# Reshaping a nanobody against a YjbQ family protein

The target is a YjbQ family protein, possibly just one domain of it. The binding site combines a helical surface, an exposed strand and a loop carrying two adjacent arginines. The binder is a nanobody of 122 residues.

Target sequence: MIELSVRTPSRRAAVDITRDIEDVVHNSGVSEGICVVYVPHTTAGITINEHADPSVIHDIMNALVKLTAGMEWTHLEGNSDAHFLCSVVGSSITVPIHQGKLSLGTWQGIFFMEFDGPRQRRVFVQISESVRT

Starting nanobody: AVQLQASGGGFVQPGGSLRLSCAASGFTFSDDDMNWFRQAPGKEREFVSEIDFVEDKGYYADSVKGRFTISRDNSKNTVYLQMNSLRAEDTATYYCAKMKWWSVVGLSDFYWGQGTQVTVSS

This is the structural model for those sequences.
């Protein structure tokens, strides 16, 4: 399992980590398999969406933030909105590896979704080989 | 065009107070988070505070928690930073900022205002 560090610049941000994950897969030497990306945090998540046009993830983040409006939170630290958004977005993604590359569609990027930054965050990358090609 | 104009800096004694203002234009102010960063000589620009657009809730770097308060007035398109109990280490140029997009690679993904100098010295 490979550990990556992601520095997030503000309380909320979608950090495009696609190239970092591509580098891990390339350096693994695995030609056929799966890549699991896991975020071991309760106030940040991970998703795959369009990264070619920044307006897409911009609209998604605005919509996510608006989901937190008007909620009555009881958590004493005051970051329940970040915990909620972590649960909505999810903590892991899985991408097939084919011919030594992530099987991402043309427009797909991997976004680390920060909801309670700025922070230095950890990301785990687990690669498993196929039993057969 | 996005424009951010920070003001209200100055000289102050340790323990004193200042209030910074940032007038904003060129975007829908009520739909965006607003930020303050600061940069001391010879150091990298660092996060100070952010205010969200949903509930106007402020978030702070650990070094300023309990001393600084961020607020906004959507009718004036203005964000404020109230700085109390100032210390020598708060001496810096303060910048207001807005993220261009939620998708970021680094600090070049912000719109920056012109800075305002805060100097804390006896």
């Amino acid at each position: 399992m490979i550990e990556l560090s992601v520095r997030t610049p503000s309380r909320r941000a979608a950090v495009d980590i696609t190239r970092d994950i591509e580098d891990v897969v390339h350096n693994s030497g695995v030609s056929e398999g799966i890549c699991v990306v896991y975020v071991p945090h309760t106030t940040a998540g991970i998703t795959i969406n369009e990264h070619a046009d920044p307006s897409v993830i911009h609209d998604i983040m605005n919509a996510l933030v608006k989901l937190t409006a008007g909620m009555e939170w009881t958590h004493l630290e005051g970051n329940s909105d970040a915990h909620f958004l972590c649960s909505v977005v999810g903590s892991s993604i899985t991408v097939p590896i084919h011919q030594g590359k992530l099987s991402l569609g043309t427009w797909q990027g991997i976004f680390f979704m920060e909801f309670d930054g700025p922070r230095q965050r950890r990301v785990f990358v687990q690669i498993s080989e196929s039993v057969r090609t | 065009a996005v424009q951010l104009q920070a003001s209200g800096g100055g000289f102050v004694q340790p323990g004193g107070s200042l209030r910074l203002s940032c007038a904003a234009s060129g975007f829908t102010f009520s739909d965006d988070d607003m930020n303050w960063f600061r940069q001391a000589p010879g150091k990298e620009r660092e996060f100070v505070s952010e205010i969200d657009f949903v509930e106007d809730k402020g978030y702070y770097a650990d070094s300023v928690k309990g001393r600084f308060t961020i607020s906004r007035d959507n009718s004036k398109n203005t964000v404020y930073l109230q700085m109390n109990s100032l210390r020598a280490e708060d001496t810096a140029t303060y910048y207001c900022a807005k993220m261009k997009w939620w998708s970021v690679v680094g600090l070049s993904d912000f719109y920056w205002g012109q800075g305002t100098q805060v100097t804390v010295s006896s």

All structures and outcomes here come from computational prediction, and real binding may differ. Residues are numbered sequentially along each chain, without an antibody numbering scheme.

At the start, the nanobody's CDR2 loop faces the target's arginines, R11 and R12, and its helix around V65. CDR3 lies between the target's strand at A14 and its helix around H58. Each variant is built on the best design so far, called the parent, and every replacement is in the binder.

## F53Y + E55D + S103M

Binder F53 rests against target V65 and K66. E55 only grazes target A69 and G70, as S103 does target A14, I57 and F111. Predicted binding deteriorates after these replacements. The variant cannot be placed reliably on the target, so no contacts explain the loss.

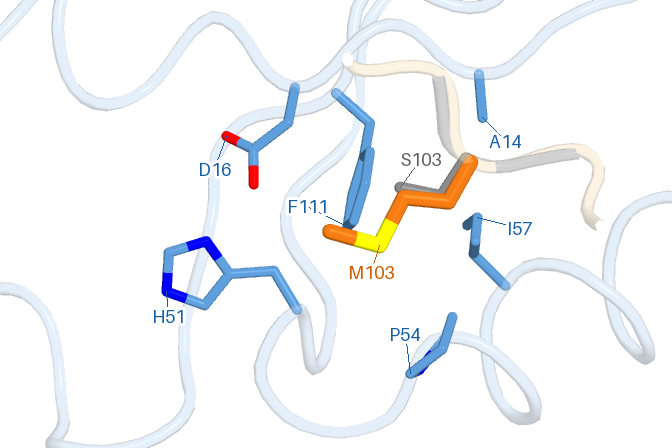
S103M near target A14, P54, I57 and F111, with the old side chain gray, the new one orange and target residues blue. The close-ups each come from a single predicted structure, whose polar contacts are dashed; the text goes by what most predictions agree on, which may be fewer bonds.

## E55S + Y59D + W102L

Binder E55 is peripheral, while Y59 hydrogen-bonds to target R11. W102 lies against target R12, H58 and M61 and hydrogen-bonds to N62 and the A14 backbone. Versus the parent, this variant is predicted to be the weaker binder. No dependable arrangement emerges. Removing two engaged aromatic rings is a plausible cause, though neither is tested separately here.

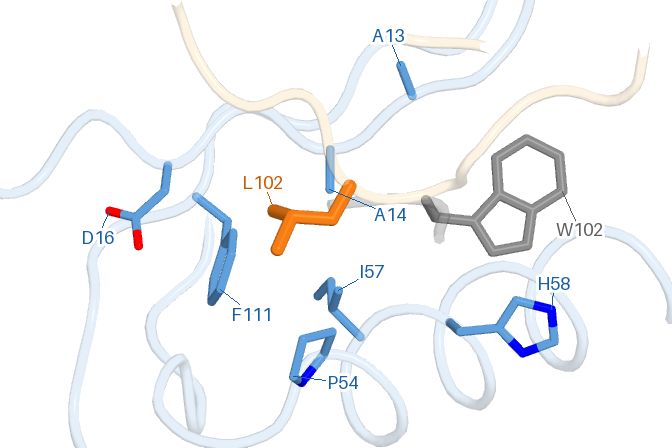
W102L near target A14, I57 and H58.

## D56S + W101G + S103I

Binder D56 has no lasting contact, W101 covers target P54, S55 and H58, and S103 skims target A14, I57 and F111. The variant's predicted affinity rises far above the parent's, and all three replacements are carried forward.

I103 now nestles against target P54, I57 and F111, while S56 and G101 make no lasting contact. Binder E55 and M99 settle against target A69 and S10, respectively, although binder V104 leaves target V15. Isoleucine probably fills a hydrophobic patch that serine is too small and polar to cover, and glycine may give the loop room to adjust. The credit cannot be divided among the three.

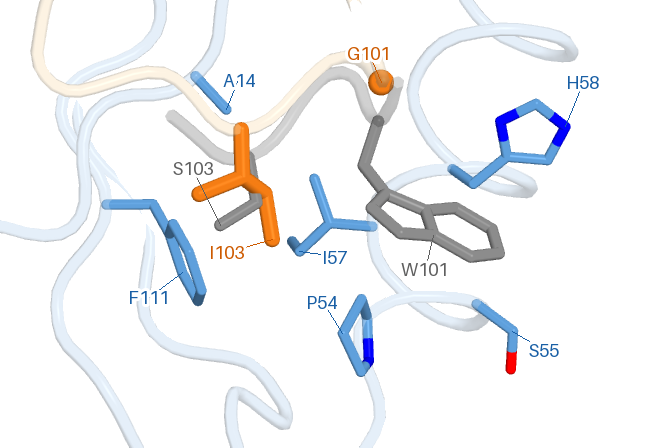
S103I + W101G near target P54, I57, H58 and F111.

## V105S

Binder V105 only brushes target R7. With serine here, the binder is predicted to outperform the parent, so V105S is carried forward too. S105 has no persistent target partner, and the contacts do not explain the gain. A polar side chain may simply suit an exposed position.

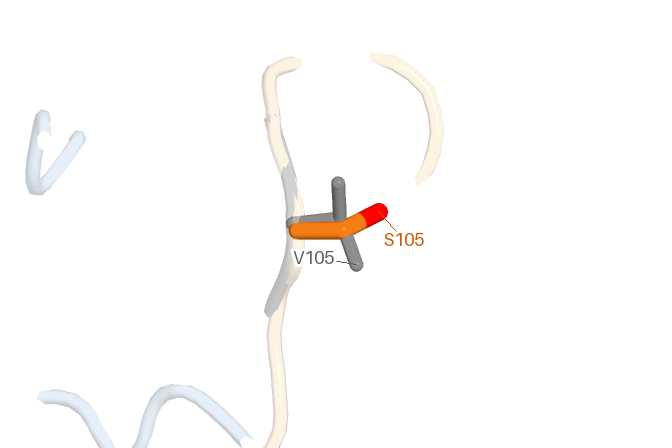
V105S, with no target residue close enough to be drawn.

## F53M

The ring of binder F53 leans on target V65 and K66. Modelled binding deteriorates sharply after F53M. Methionine makes only glancing contact with target N62 and V65. Hydrophobicity alone seems insufficient: a flat, rigid ring probably covers the valine and the lysine's carbon chain better than a flexible side chain can.

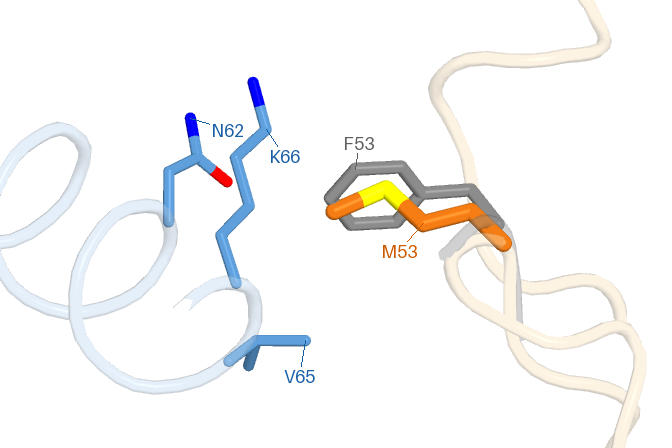
F53M beside target N62, V65 and K66.

## E55G

In the current parent, E55 touches target A69 and hydrogen-bonds to the G70 backbone. Versus that parent, E55G is expected to be the weaker binder. Glycine keeps neither interaction, and binder F53 and M99 lose contact with target K66 and S10, respectively. The glutamate may pin this edge of CDR2 in place.

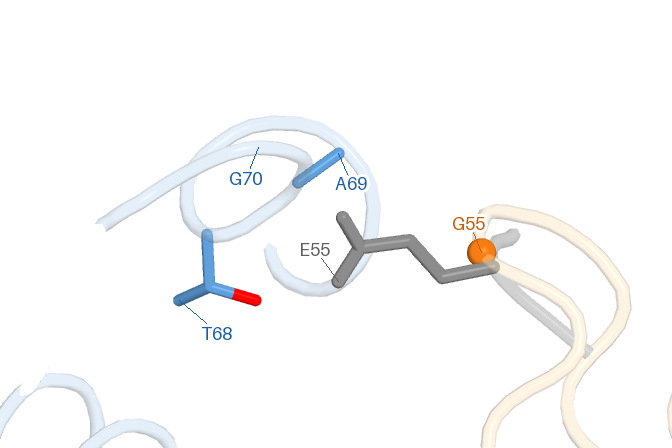
E55G beside target T68, A69 and G70.

## E50Y + I103G + V104L

Binder E50 contacts target R11 and hydrogen-bonds to its backbone, and I103 fills the hydrophobic patch. V104 touches target P9 and pairs with the A14 backbone. The variant's computed affinity sinks far below the parent's.

Y50 reaches both target arginines and hydrogen-bonds to R12, but G103 and L104 lose the former contacts and drift toward target D16. New hydrogen bonds elsewhere, including binder N35 to target S10, apparently cannot compensate for a dislodged CDR3.

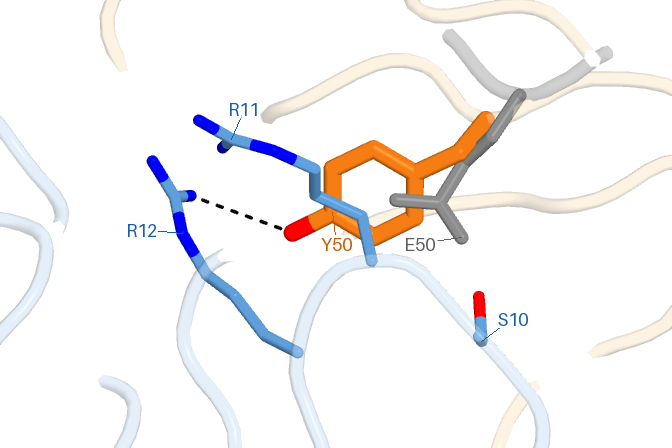
E50Y beside target S10, R11 and R12.

## D52N

Binder D52 forms a salt bridge with target R12. With D52N, the binder is predicted to underperform the parent. Asparagine hardly reaches the arginine, and binder M99 loses target S10. Because the two side chains are almost the same size, the negative charge is probably what matters.

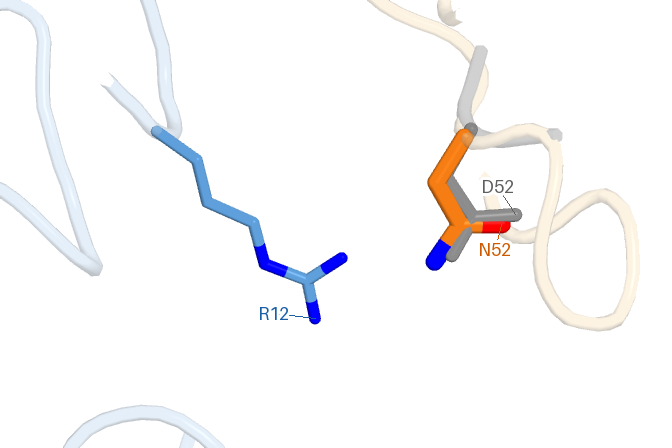
D52N beside target R12.

## V54Y + M99T + F110M

Binder V54 sits against target V65 and A69, M99 against target S10, and F110 against target P9. Predicted binding deteriorates greatly after these replacements. Y54 shifts to target K66 and A69, while T99 and M110 retain only faint contact with their partners. Looser packing at any of these positions could contribute.

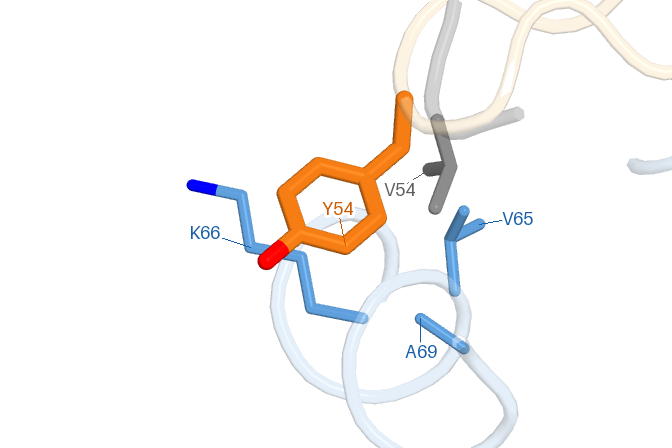
V54Y beside target V65, K66 and A69.

## W102Y

Binder W102 now spans target R12, H58, M61 and V65, with hydrogen bonds to N62 and the A14 backbone. Versus the parent, W102Y is predicted to be a much weaker binder.

Tyrosine keeps those hydrogen bonds but misses target V65. Despite some new contacts nearby, binder D33 loses its salt bridge to target R12, E50 its bond to target R11, and F53 its contact with target V65. The larger indole ring probably sets a spacing on which neighbouring interactions depend.

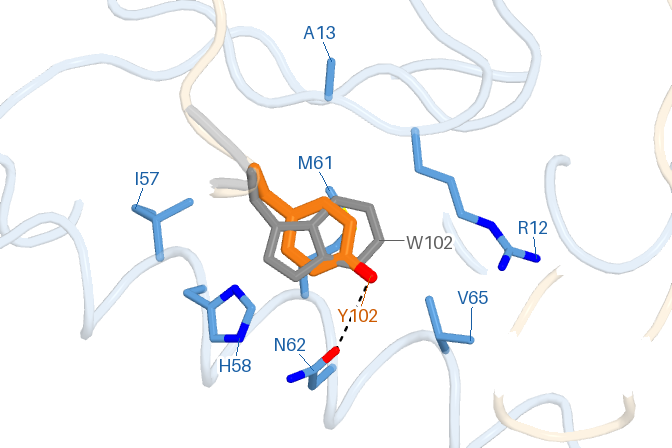
W102Y among target R12, H58, M61, N62 and V65.

## E50W + K57H + F110Y

Binder E50 and K57 hydrogen-bond to the target backbone at R11 and G78, respectively, and F110 meets target P9. The variant's expected affinity falls far below the parent's. Its placement is too uncertain to read contacts from. Crowding by tryptophan or histidine's shorter reach could be involved.

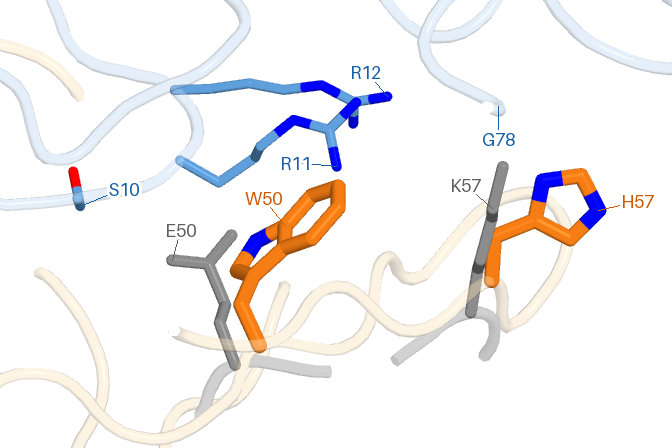
E50W + K57H near target R11, R12 and G78.

## E55D + G101Y + I103S

Binder E55 holds target A69 and G70, G101 has no regular partner, and I103 covers target P54, I57 and F111. The resulting binder is predicted to underperform the parent by a wide margin.

The shorter D55 loses its hold. Y101 occupies the surface that binder W101 once covered, and S103 again merely skims the hydrophobic patch. This partial return to the starting loop suggests that a ring at 101 cannot substitute for isoleucine at 103, although E55D clouds the comparison.

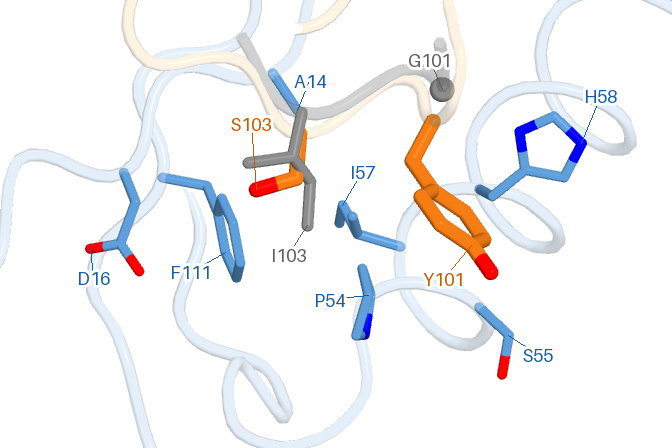
I103S + G101Y near target P54, I57, H58 and F111.

## N35L + M99V + L107I

Binder N35 has no stable contact, M99 rests on target S10, and L107 grazes target P9. Computed binding deteriorates after these replacements. V99 and I107 disengage, and L35 only brushes target S10. Contacts appear elsewhere, including a hydrogen bond from binder Y59 to target D81, so the cause is unclear. Losing methionine's reach may contribute.

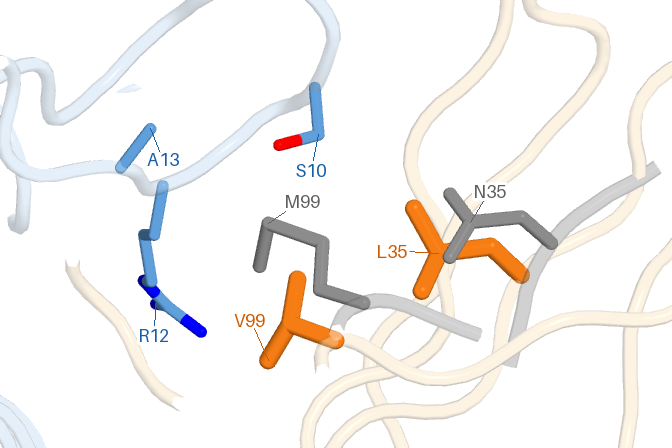
M99V + N35L near target S10, R12 and A13.

## D33R + E50R + I103T

Binder D33 and E50 engage target R12 and R11, respectively, while I103 occupies the hydrophobic patch. Versus the parent, this variant is expected to bind far more weakly. No reliable complex is obtained. Arginines facing arginines would likely repel, and threonine offers less nonpolar surface than isoleucine.

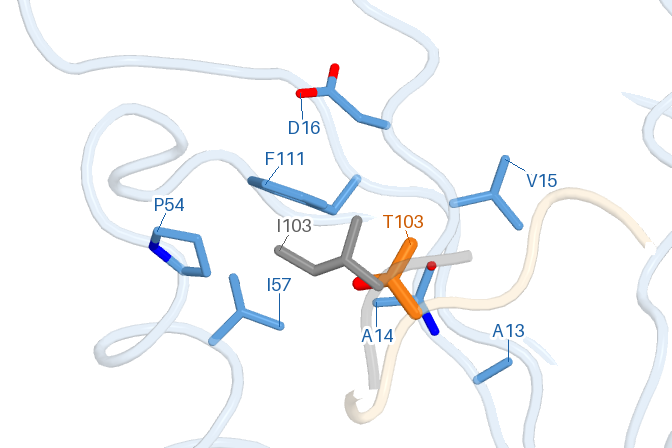
I103T, with the variant laid onto the parent's pose, near target A14, P54, I57 and F111.

## F53H + W102L + F110G

Binder F53 contacts target V65 and K66, W102 bridges the target's strand and helix, and F110 touches target P9. The variant's predicted affinity drops far below the parent's. Its position on the target is unresolved, but the loss fits the earlier single replacements at 53 and 102.

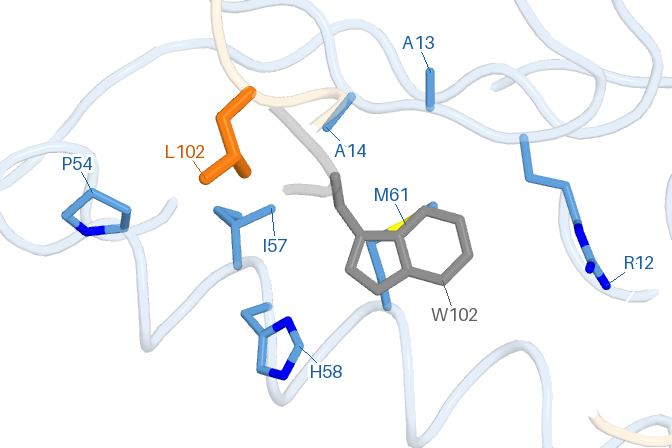
W102L, with the variant laid onto the parent's pose, near target R12, A14, H58 and M61.

## V104W

Binder V104 sits beside target P9 and shares a backbone hydrogen bond with target A14. With V104W, the binder is predicted to fall far short of the parent. Tryptophan preserves both interactions, yet binder D33 loses its salt bridge to target R12, and target S10 exchanges binder M99 for F47. The extra bulk probably shifts how the nanobody sits.

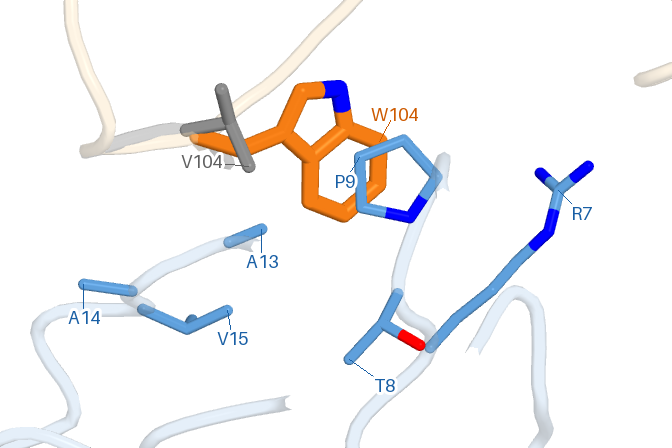
V104W near target R7, P9, A14 and V15.

## The final design

The best design is D56S + W101G + S103I + V105S. It is predicted to bind far better than the starting nanobody, and its interface is modelled with confidence.

Final nanobody: AVQLQASGGGFVQPGGSLRLSCAASGFTFSDDDMNWFRQAPGKEREFVSEIDFVESKGYYADSVKGRFTISRDNSKNTVYLQMNSLRAEDTATYYCAKMKGWIVSGLSDFYWGQGTQVTVSS

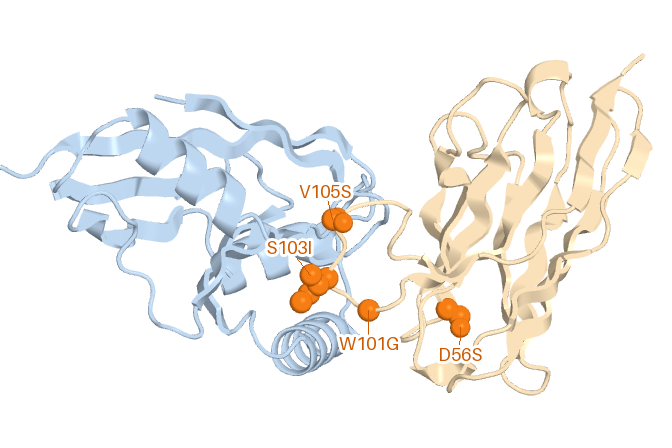
The whole final complex, with the target pale blue, the binder pale orange and side chains that differ from the start as orange spheres.

## What this target wants from a binder

The predictions favor a closely fitted CDR3: tryptophan at 102 between the target's strand and helix, isoleucine at 103 against target P54, I57 and F111, and a compact valine at 104 beside target P9. The backbones of 102 and 104 pair with target A14. Serine is preferred to valine at 105, while binder G101, S56 and I103 are supported only as a group.

Around target R11 and R12, the favored binder presents acidic D33, E50 and D52, alongside Y59, with the clearest evidence for charge at 52. Phenylalanine at 53 covers target V65 and K66, and glutamate at 55 reaches the target's G70 backbone. Binder M99 and F110 add contacts with target S10 and P9, though neither is tested alone.

The predictions argue against positive charge facing the arginines, small or polar residues at 103, great bulk at 104, and giving up the native rings at 53 and 102. Even a replacement that keeps its own contacts can disturb those around it.